# Edits to an antibody Fv modelled against a bacterial MoaD/ThiS family protein

Target, a MoaD/ThiS family protein: MTIRVLNYIYDDKRELTIEADAPLRVRDILNRASIPLDLFGMAIAGGKVLLLDDLVPPGSEVRLIPPVGGG

Starting Fv, with each chain numbered sequentially: VH: DVKLQESGGGLVQPGGSLKLSCAASGFTSDYYYDSWVRQTPEKRLEWVAYIDQGNGRPYYPDTVKGRFTISRDNAKNTLYLQMNSLKEDTAMYYCARLYFRYVLPFGMDVWGAGTTVTVSS VL: DIQMTQSPSSLSASLGGKVTITCKASQDVVNILAWYQHKPGKGPRLLIHYASTLQPGIPSRFSGSGSGRDYSFSISNLEPEDIATYYCLQVFRRSTFGGGTKLEIK

This is the structural model for those sequences.
Amino acid sequence: MTIRVLNYIYDDKRELTIEADAPLRVRDILNRASIPLDLFGMAIAGGKVLLLDDLVPPGSEVRLIPPVGGG
Amino acid sequence: DVKLQESGGGLVQPGGSLKLSCAASGFTSDYYYDSWVRQTPEKRLEWVAYIDQGNGRPYYPDTVKGRFTISRDNAKNTLYLQMNSLKEDTAMYYCARLYFRYVLPFGMDVWGAGTTVTVSS
Amino acid sequence: DIQMTQSPSSLSASLGGKVTITCKASQDVVNILAWYQHKPGKGPRLLIHYASTLQPGIPSRFSGSGSGRDYSFSISNLEPEDIATYYCLQVFRRSTFGGGTKLEIK
Repeated sequence: MTIRVLNYIYDDKRELTIEADAPLRVRDILNRASIPLDLFGMAIAGGKVLLLDDLVPPGSEVRLIPPVGGG
Repeated sequence: DVKLQESGGGLVQPGGSLKLSCAASGFTSDYYYDSWVRQTPEKRLEWVAYIDQGNGRPYYPDTVKGRFTISRDNAKNTLYLQMNSLKEDTAMYYCARLYFRYVLPFGMDVWGAGTTVTVSS
Repeated sequence: DIQMTQSPSSLSASLGGKVTITCKASQDVVNILAWYQHKPGKGPRLLIHYASTLQPGIPSRFSGSGSGRDYSFSISNLEPEDIATYYCLQVFRRSTFGGGTKLEIK
């Protein structure tokens, strides 16, 4: 099972696929994507906002968004 | 229900300073950003500051960075905007909150009624 | 900064009619876009967030749609209370409002 990660934190809009047999915390996804935690604002998956310790199930698509005021 | 009330607006000379306050009443356990937004005489809305309620991190657009400071006194449940070196800053200033969890954080859903700042000689 | 081009700047319509307002972003805002109603003497009122999700208590005659850079907002069955100025807001990178649309009902 995989998690499809859409990275909107950087301008290049890169996509990453992570192999996962169990739900991952958003912080674990950021670490695997080599994204510093201080560049993270929120994640969006399944029409919901997810923060660092929220779980992303296998088979999900997750969008990583920079902080609201950041840029 | 949370309610917001701005105060501290007034007439100020160019180059002067003014500090706005926004008192919040009501209780919430939700995570939020506090913000200041202004409406110019041309009726344009402009974001001027955010502050993260959790970690206190502020954010500013380039137009006010270095001149404006957003801050919060959690004990008084009051948001502040310190405005220095005033110039093209005449506007109605609103405080507003952006809540997370049950409302996506893609819009400020609680607003005050506004306070007017006029910069003129 | 992301520029938001809102059209039209003003419009006039009849009671019971329908109006549509658009916002175009200079880059993809990932549906992180809101619509506001603003009346004099009051703070703006959030109508729609995440491009198409109605806020609780907002009548279903208000609607939003769009994705990427192109977003639309409509009011059907226009009522006298709808006289206001309407704004879009992107909150994806910093925050940028559209220029506003003044709605009059004749």

All structures and binding outcomes here were computed, and none was measured experimentally.

## The hydrophobic face and C-terminal tail

In step 1, heavy-chain Y33V + light-chain V30W was predicted to leave the Fv far less able to bind than the starting design. Tyr33 had packed against target Val68, and Val30 against target Tyr8 and Arg63. The variant had no reliable pose, possibly through the lost ring, the added bulk or both.

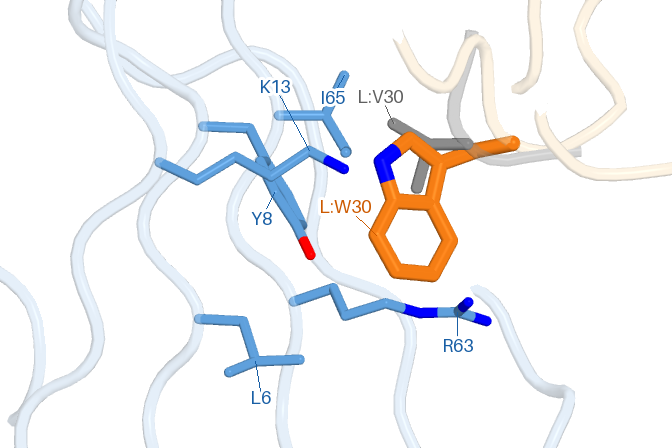
Light-chain V30W near target Tyr8 and Arg63, with the old side chain gray, the new one orange and target residues blue. Each close-up shows one of several predicted models, with close polar atoms joined by dashes; a bond that most other predictions lack is treated as absent in the text.

In step 2, light-chain F92L improved predicted binding and was carried forward. Phe92 had contacted target Tyr8 and Ile65, whereas Leu92 kept only Ile65. Light-chain Arg93 shifted from target Pro66 to Gly71, suggesting that the smaller hydrophobic side chain let the loop settle differently.

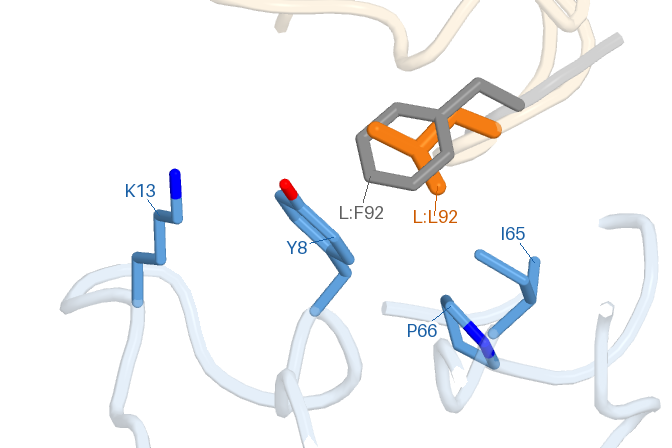
Light-chain F92L near target Tyr8 and Ile65.

In step 3, heavy-chain L104I had an unfavorable computed effect against the best design so far. Packing moved from target Gly47 to Met42 and Val49, but heavy-chain Tyr102 lost its backbone hydrogen bond to Val49. Branching nearer the backbone may have displaced the loop.

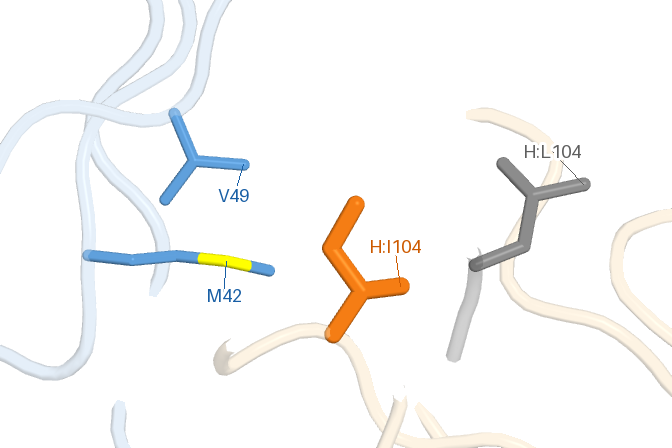
Heavy-chain L104I near target Met42 and Val49, with the old binder laid onto the new pose.

In step 4, heavy-chain Y59H was expected to leave binding much weaker. Tyr59 had covered target Pro67, Gly69 and Gly70, and no dependable pose remained. This exposed stretch of backbone probably suited a broad ring better than the smaller, more polar histidine.

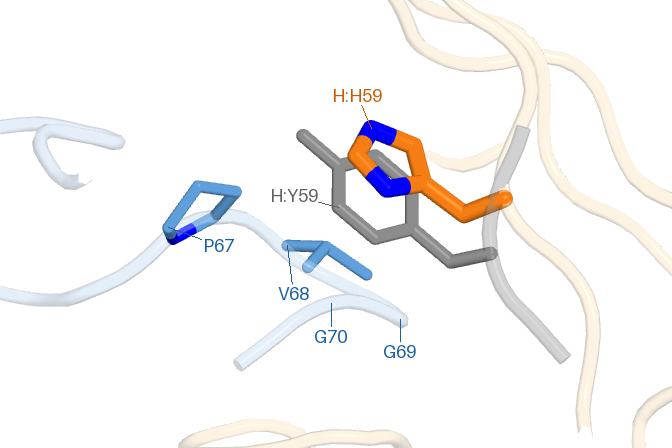
Heavy-chain Y59H beside target Pro67 through Gly70.

In step 5, light-chain D28S + R93H made modelled binding far worse. Asp28 had only grazed the target, but Arg93 had hydrogen-bonded to the backbone of target Tyr8 and Ile9 and formed a salt bridge with Asp11. The shorter, mostly neutral histidine was the likelier reason the pose became uncertain, although the edits were not separated.

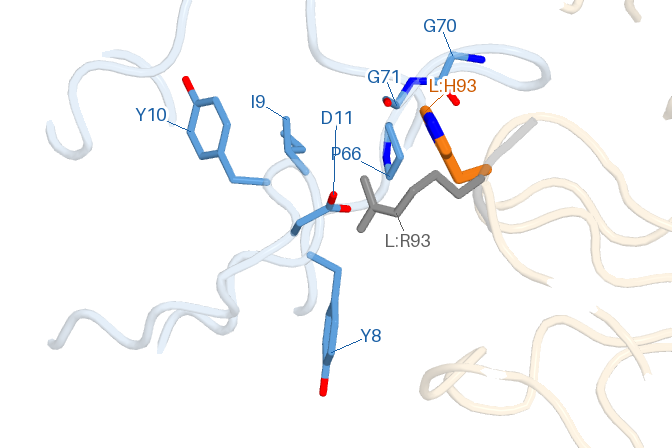
Light-chain R93H near target Tyr8 through Asp11, with the variant laid onto the earlier pose.

## Around the Val49 strand

In step 6, heavy-chain Y102I had essentially no predicted effect and was not kept. Tyr102's backbone hydrogen bond to target Val49 gave way to faint contact with Lys48 and Val49. Neither that bond nor the ring seemed essential here.

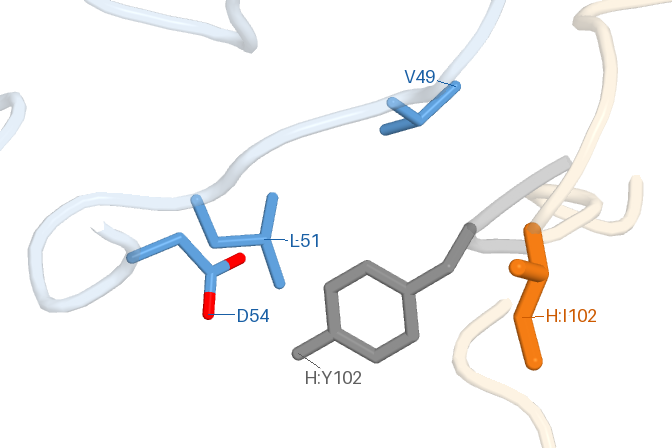
Heavy-chain Y102I near target Val49, Leu51 and Asp54.

In step 7, heavy-chain V103L + light-chain I32Y was predicted to leave the Fv far less able to bind. Val103 had skimmed target Gly47 through Val49, while Ile32 packed against target Ile44 and Ile65. No trustworthy pose emerged, and either larger side chain could have crowded the interface.

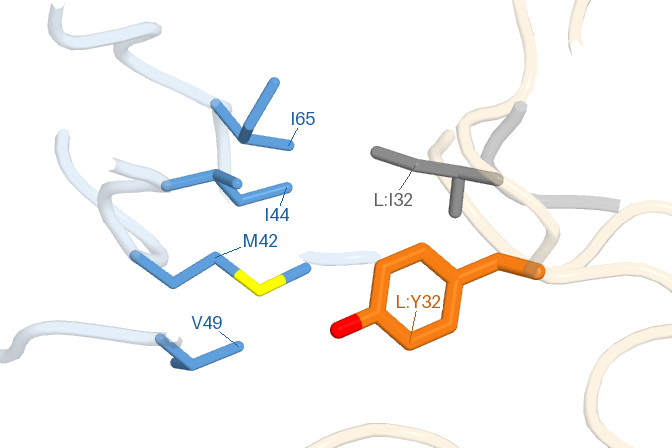
Light-chain I32Y near target Ile44 and Ile65.

In step 8, heavy-chain Y59I + Y102R weakened computed binding. Ile59 still met target Gly69 and Gly70 but no longer Pro67, and heavy-chain Arg57 lost its hydrogen bond to target Asp38. Arg102 kept the backbone bond to target Val49 and added a salt bridge with Asp54, apparently too little to compensate.

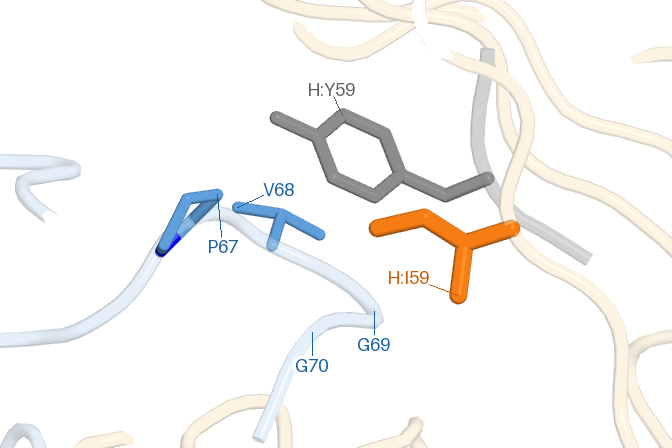
Heavy-chain Y59I beside target Pro67 through Gly70.

In step 9, heavy-chain V103E had a strongly unfavorable predicted effect and gave no reliable pose. Valine's slight contacts did not explain so large a change. Despite nearby target Lys48, placing a carboxylate beside a largely hydrophobic surface may have been costly.

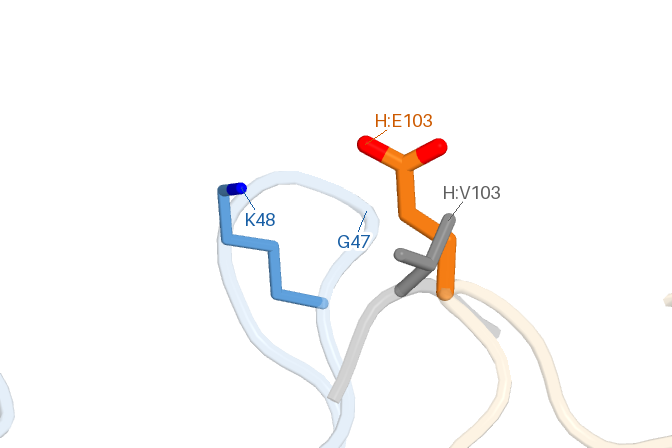
Heavy-chain V103E near target Gly47 and Lys48.

## The CDR3 loops across the tail and sheet

In step 10, light-chain V91L + R94G was expected to strengthen binding, and both edits were carried forward. Leu91 touched target Val68 less than valine had, while Gly94 preserved the backbone hydrogen bond to target Gly70, which needed no side chain. Heavy-chain Tyr33 gained a hydrogen bond to Val68's backbone, suggesting a better-seated tail, though neither edit could be credited alone.

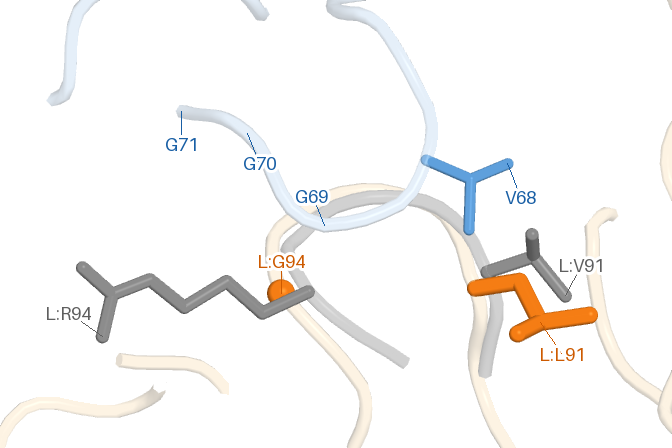
Light-chain V91L + R94G beside target Val68 through Gly71.

In step 11, light-chain Q27W + L92F made modelled binding far worse, with no dependable pose. Gln27 had barely reached target Asp11, and Leu92 was now packed against target Tyr8 and Ile65. Phenylalanine had already fared worse than leucine here but had allowed a pose, so tryptophan or the intervening edits probably contributed.

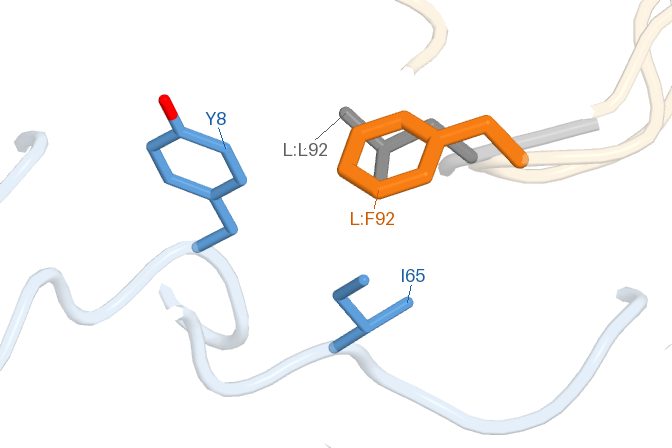
Light-chain L92F near target Tyr8 and Ile65.

In step 12, heavy-chain F100N + light-chain L92I had a strongly unfavorable computed effect. Ile92 retained both of leucine's partners, but Asn100 lost phenylalanine's packing on target Val68, and heavy-chain Tyr102 and Val103 also shed contacts. The polar residue at 100 was the more plausible cause, although it was not isolated.

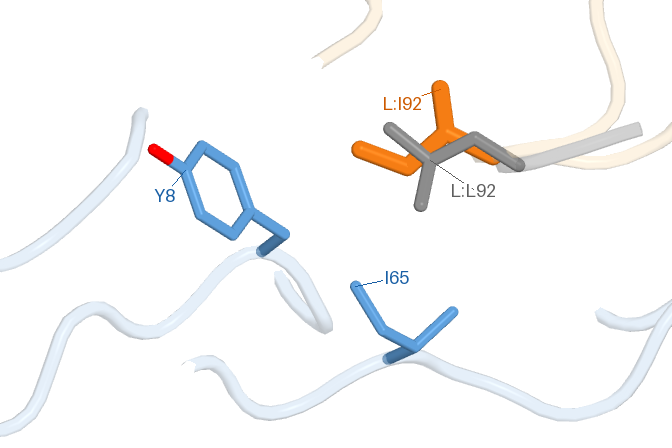
Light-chain L92I near target Tyr8 and Ile65.

In step 13, heavy-chain Y102R was predicted to leave binding about the same and was not kept. Tyr102 had packed on target Val49 and Leu51, whereas Arg102 made no stable contact. This tolerance pointed toward Y59I as the liability in step 8, albeit in a different background.

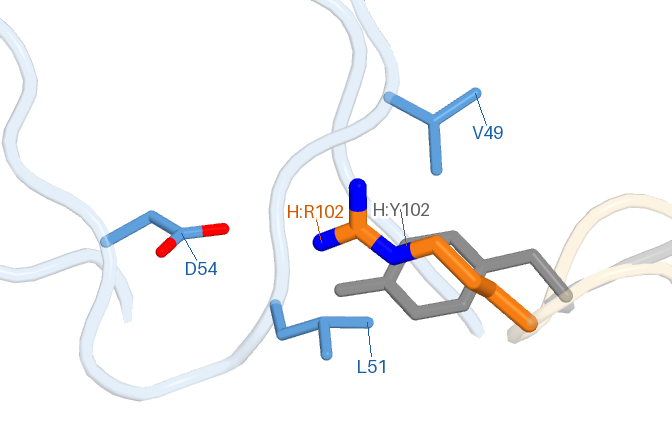
Heavy-chain Y102R near target Val49, Leu51 and Asp54.

In step 14, heavy-chain F100I + P105G improved predicted binding, and both edits were carried forward. Both old residues had packed on target Val68; Ile100 instead met target Met42, and Gly105 only brushed target Val49. Heavy-chain Leu98 picked up Val68, Tyr31 reached target Leu51, and Arg57 gained a salt bridge with target Asp38. A slimmer, more flexible loop may have permitted this repacking.

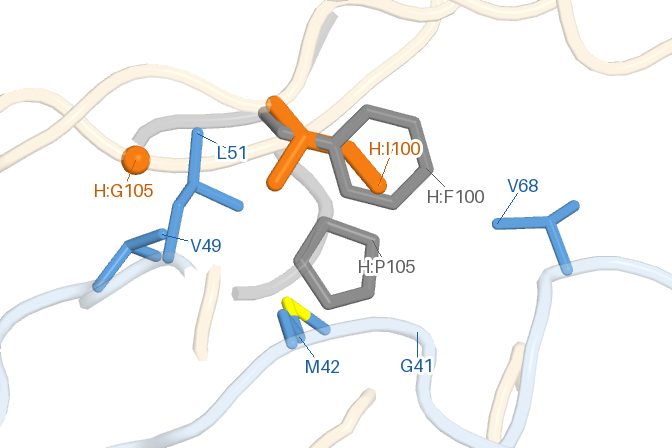
Heavy-chain F100I + P105G near target Met42, Val49 and Val68, with the old binder laid onto the new pose.

## The CDR1 loops and polar contacts

In step 15, heavy-chain Y31F + light-chain I32T had a strongly unfavorable modelled effect and gave no trustworthy pose. Tyr31 had rested on target Leu51, and Ile32 on target Met42 and Ile65. Phenylalanine kept the ring, so the small, polar threonine on a hydrophobic patch was the likelier cause.

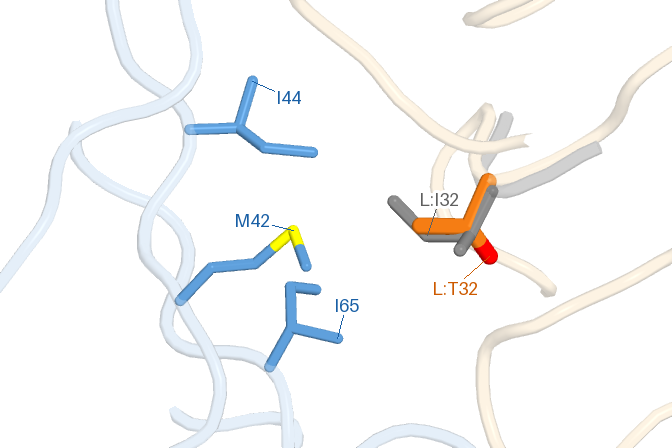
Light-chain I32T near target Met42, Ile44 and Ile65.

In step 16, heavy-chain Y33I + R57K was expected to leave the Fv far less able to bind. Ile33 still packed on target Val68 but lacked tyrosine's hydroxyl for bonding to its backbone. Lys57 kept the charge yet lost arginine's hydrogen bond and salt bridge to target Asp38. Either loss could have mattered.

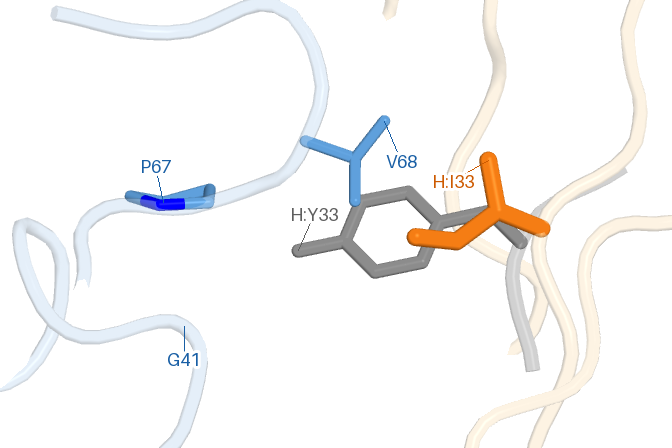
Heavy-chain Y33I near target Pro67 and Val68.

In step 17, light-chain R93W made computed binding far worse. Tryptophan packed on target Pro66 and Gly71 but gave up arginine's salt bridge with Asp11 and hydrogen bonds to the Tyr8 and Tyr10 backbone. In line with step 5, this loop appeared to need a long, positively charged donor.

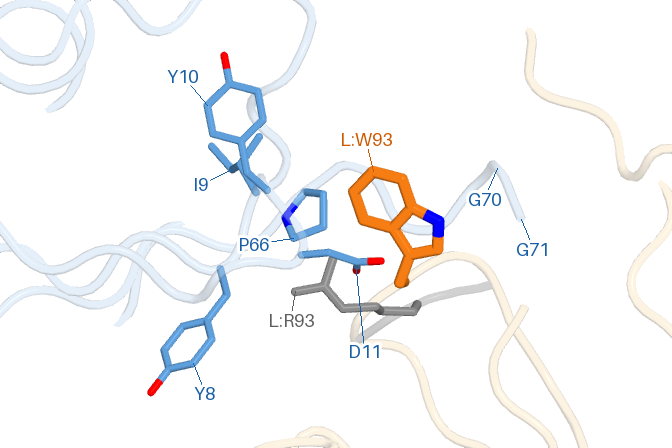
Light-chain R93W near target Tyr8 through Asp11, Pro66 and Gly71.

In step 18, light-chain L92M + G94D had a strongly unfavorable predicted effect. Met92 retained leucine's contact with target Ile65, but the backbone bond from residue 94 moved from target Gly70 to Val68. Heavy-chain Tyr33 and Val103 lost their hydrogen bonds to the target. Aspartate may have shifted the tail, though methionine could not be cleared.

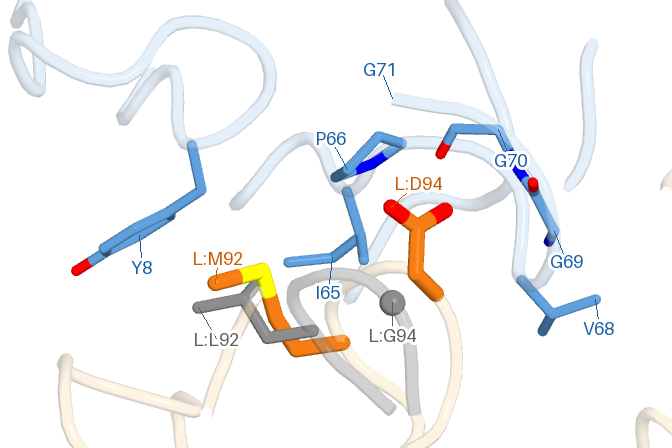
Light-chain L92M + G94D near target Ile65, Val68 and Gly70.

## The interface as a whole

The best design, from step 14, carried heavy-chain F100I + P105G and light-chain V91L + F92L + R94G. Its interface was confidently modelled, and it was predicted to bind far better than the start.

Its sequence: VH: DVKLQESGGGLVQPGGSLKLSCAASGFTSDYYYDSWVRQTPEKRLEWVAYIDQGNGRPYYPDTVKGRFTISRDNAKNTLYLQMNSLKEDTAMYYCARLYIRYVLGFGMDVWGAGTTVTVSS VL: DIQMTQSPSSLSASLGGKVTITCKASQDVVNILAWYQHKPGKGPRLLIHYASTLQPGIPSRFSGSGSGRDYSFSISNLEPEDIATYYCLQLLRGSTFGGGTKLEIK

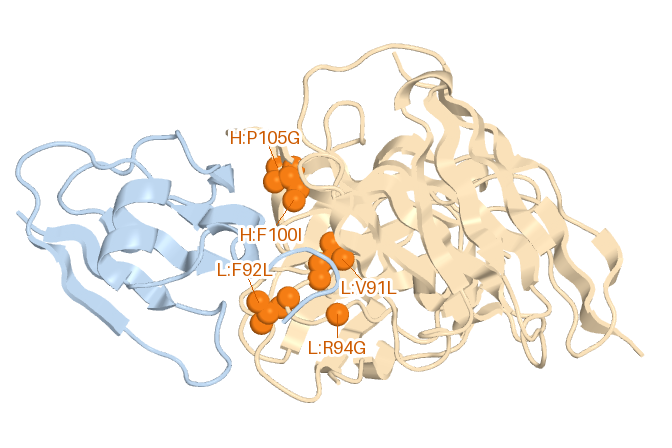
The whole complex, with the target pale blue, the binder pale orange and side chains differing from the start as orange spheres.

The predictions favored aromatic cover for the target's Pro67 to Gly70 tail, from heavy-chain Tyr33, Trp47, Tyr50 and Tyr59, with a backbone bond from light-chain Gly94. On target Met42 and Ile65, they favored medium-sized aliphatic residues at heavy-chain 100 and light-chain 32 and 92, alongside heavy-chain Phe106. They also favored arginines at light-chain 93 and heavy-chain 57, each engaging an aspartate (target Asp11 and Asp38, respectively) and target backbone. Support was clearest for Tyr59, Leu92 and Arg93, each tested by a single edit.

Heavy-chain 102 tolerated varied side chains, whereas glutamate at 103 and isoleucine at 104 were disfavored. Results from paired edits also argued, less firmly, against polar residues on the hydrophobic face, extra bulk in light-chain CDR1 and aspartate beside the tail.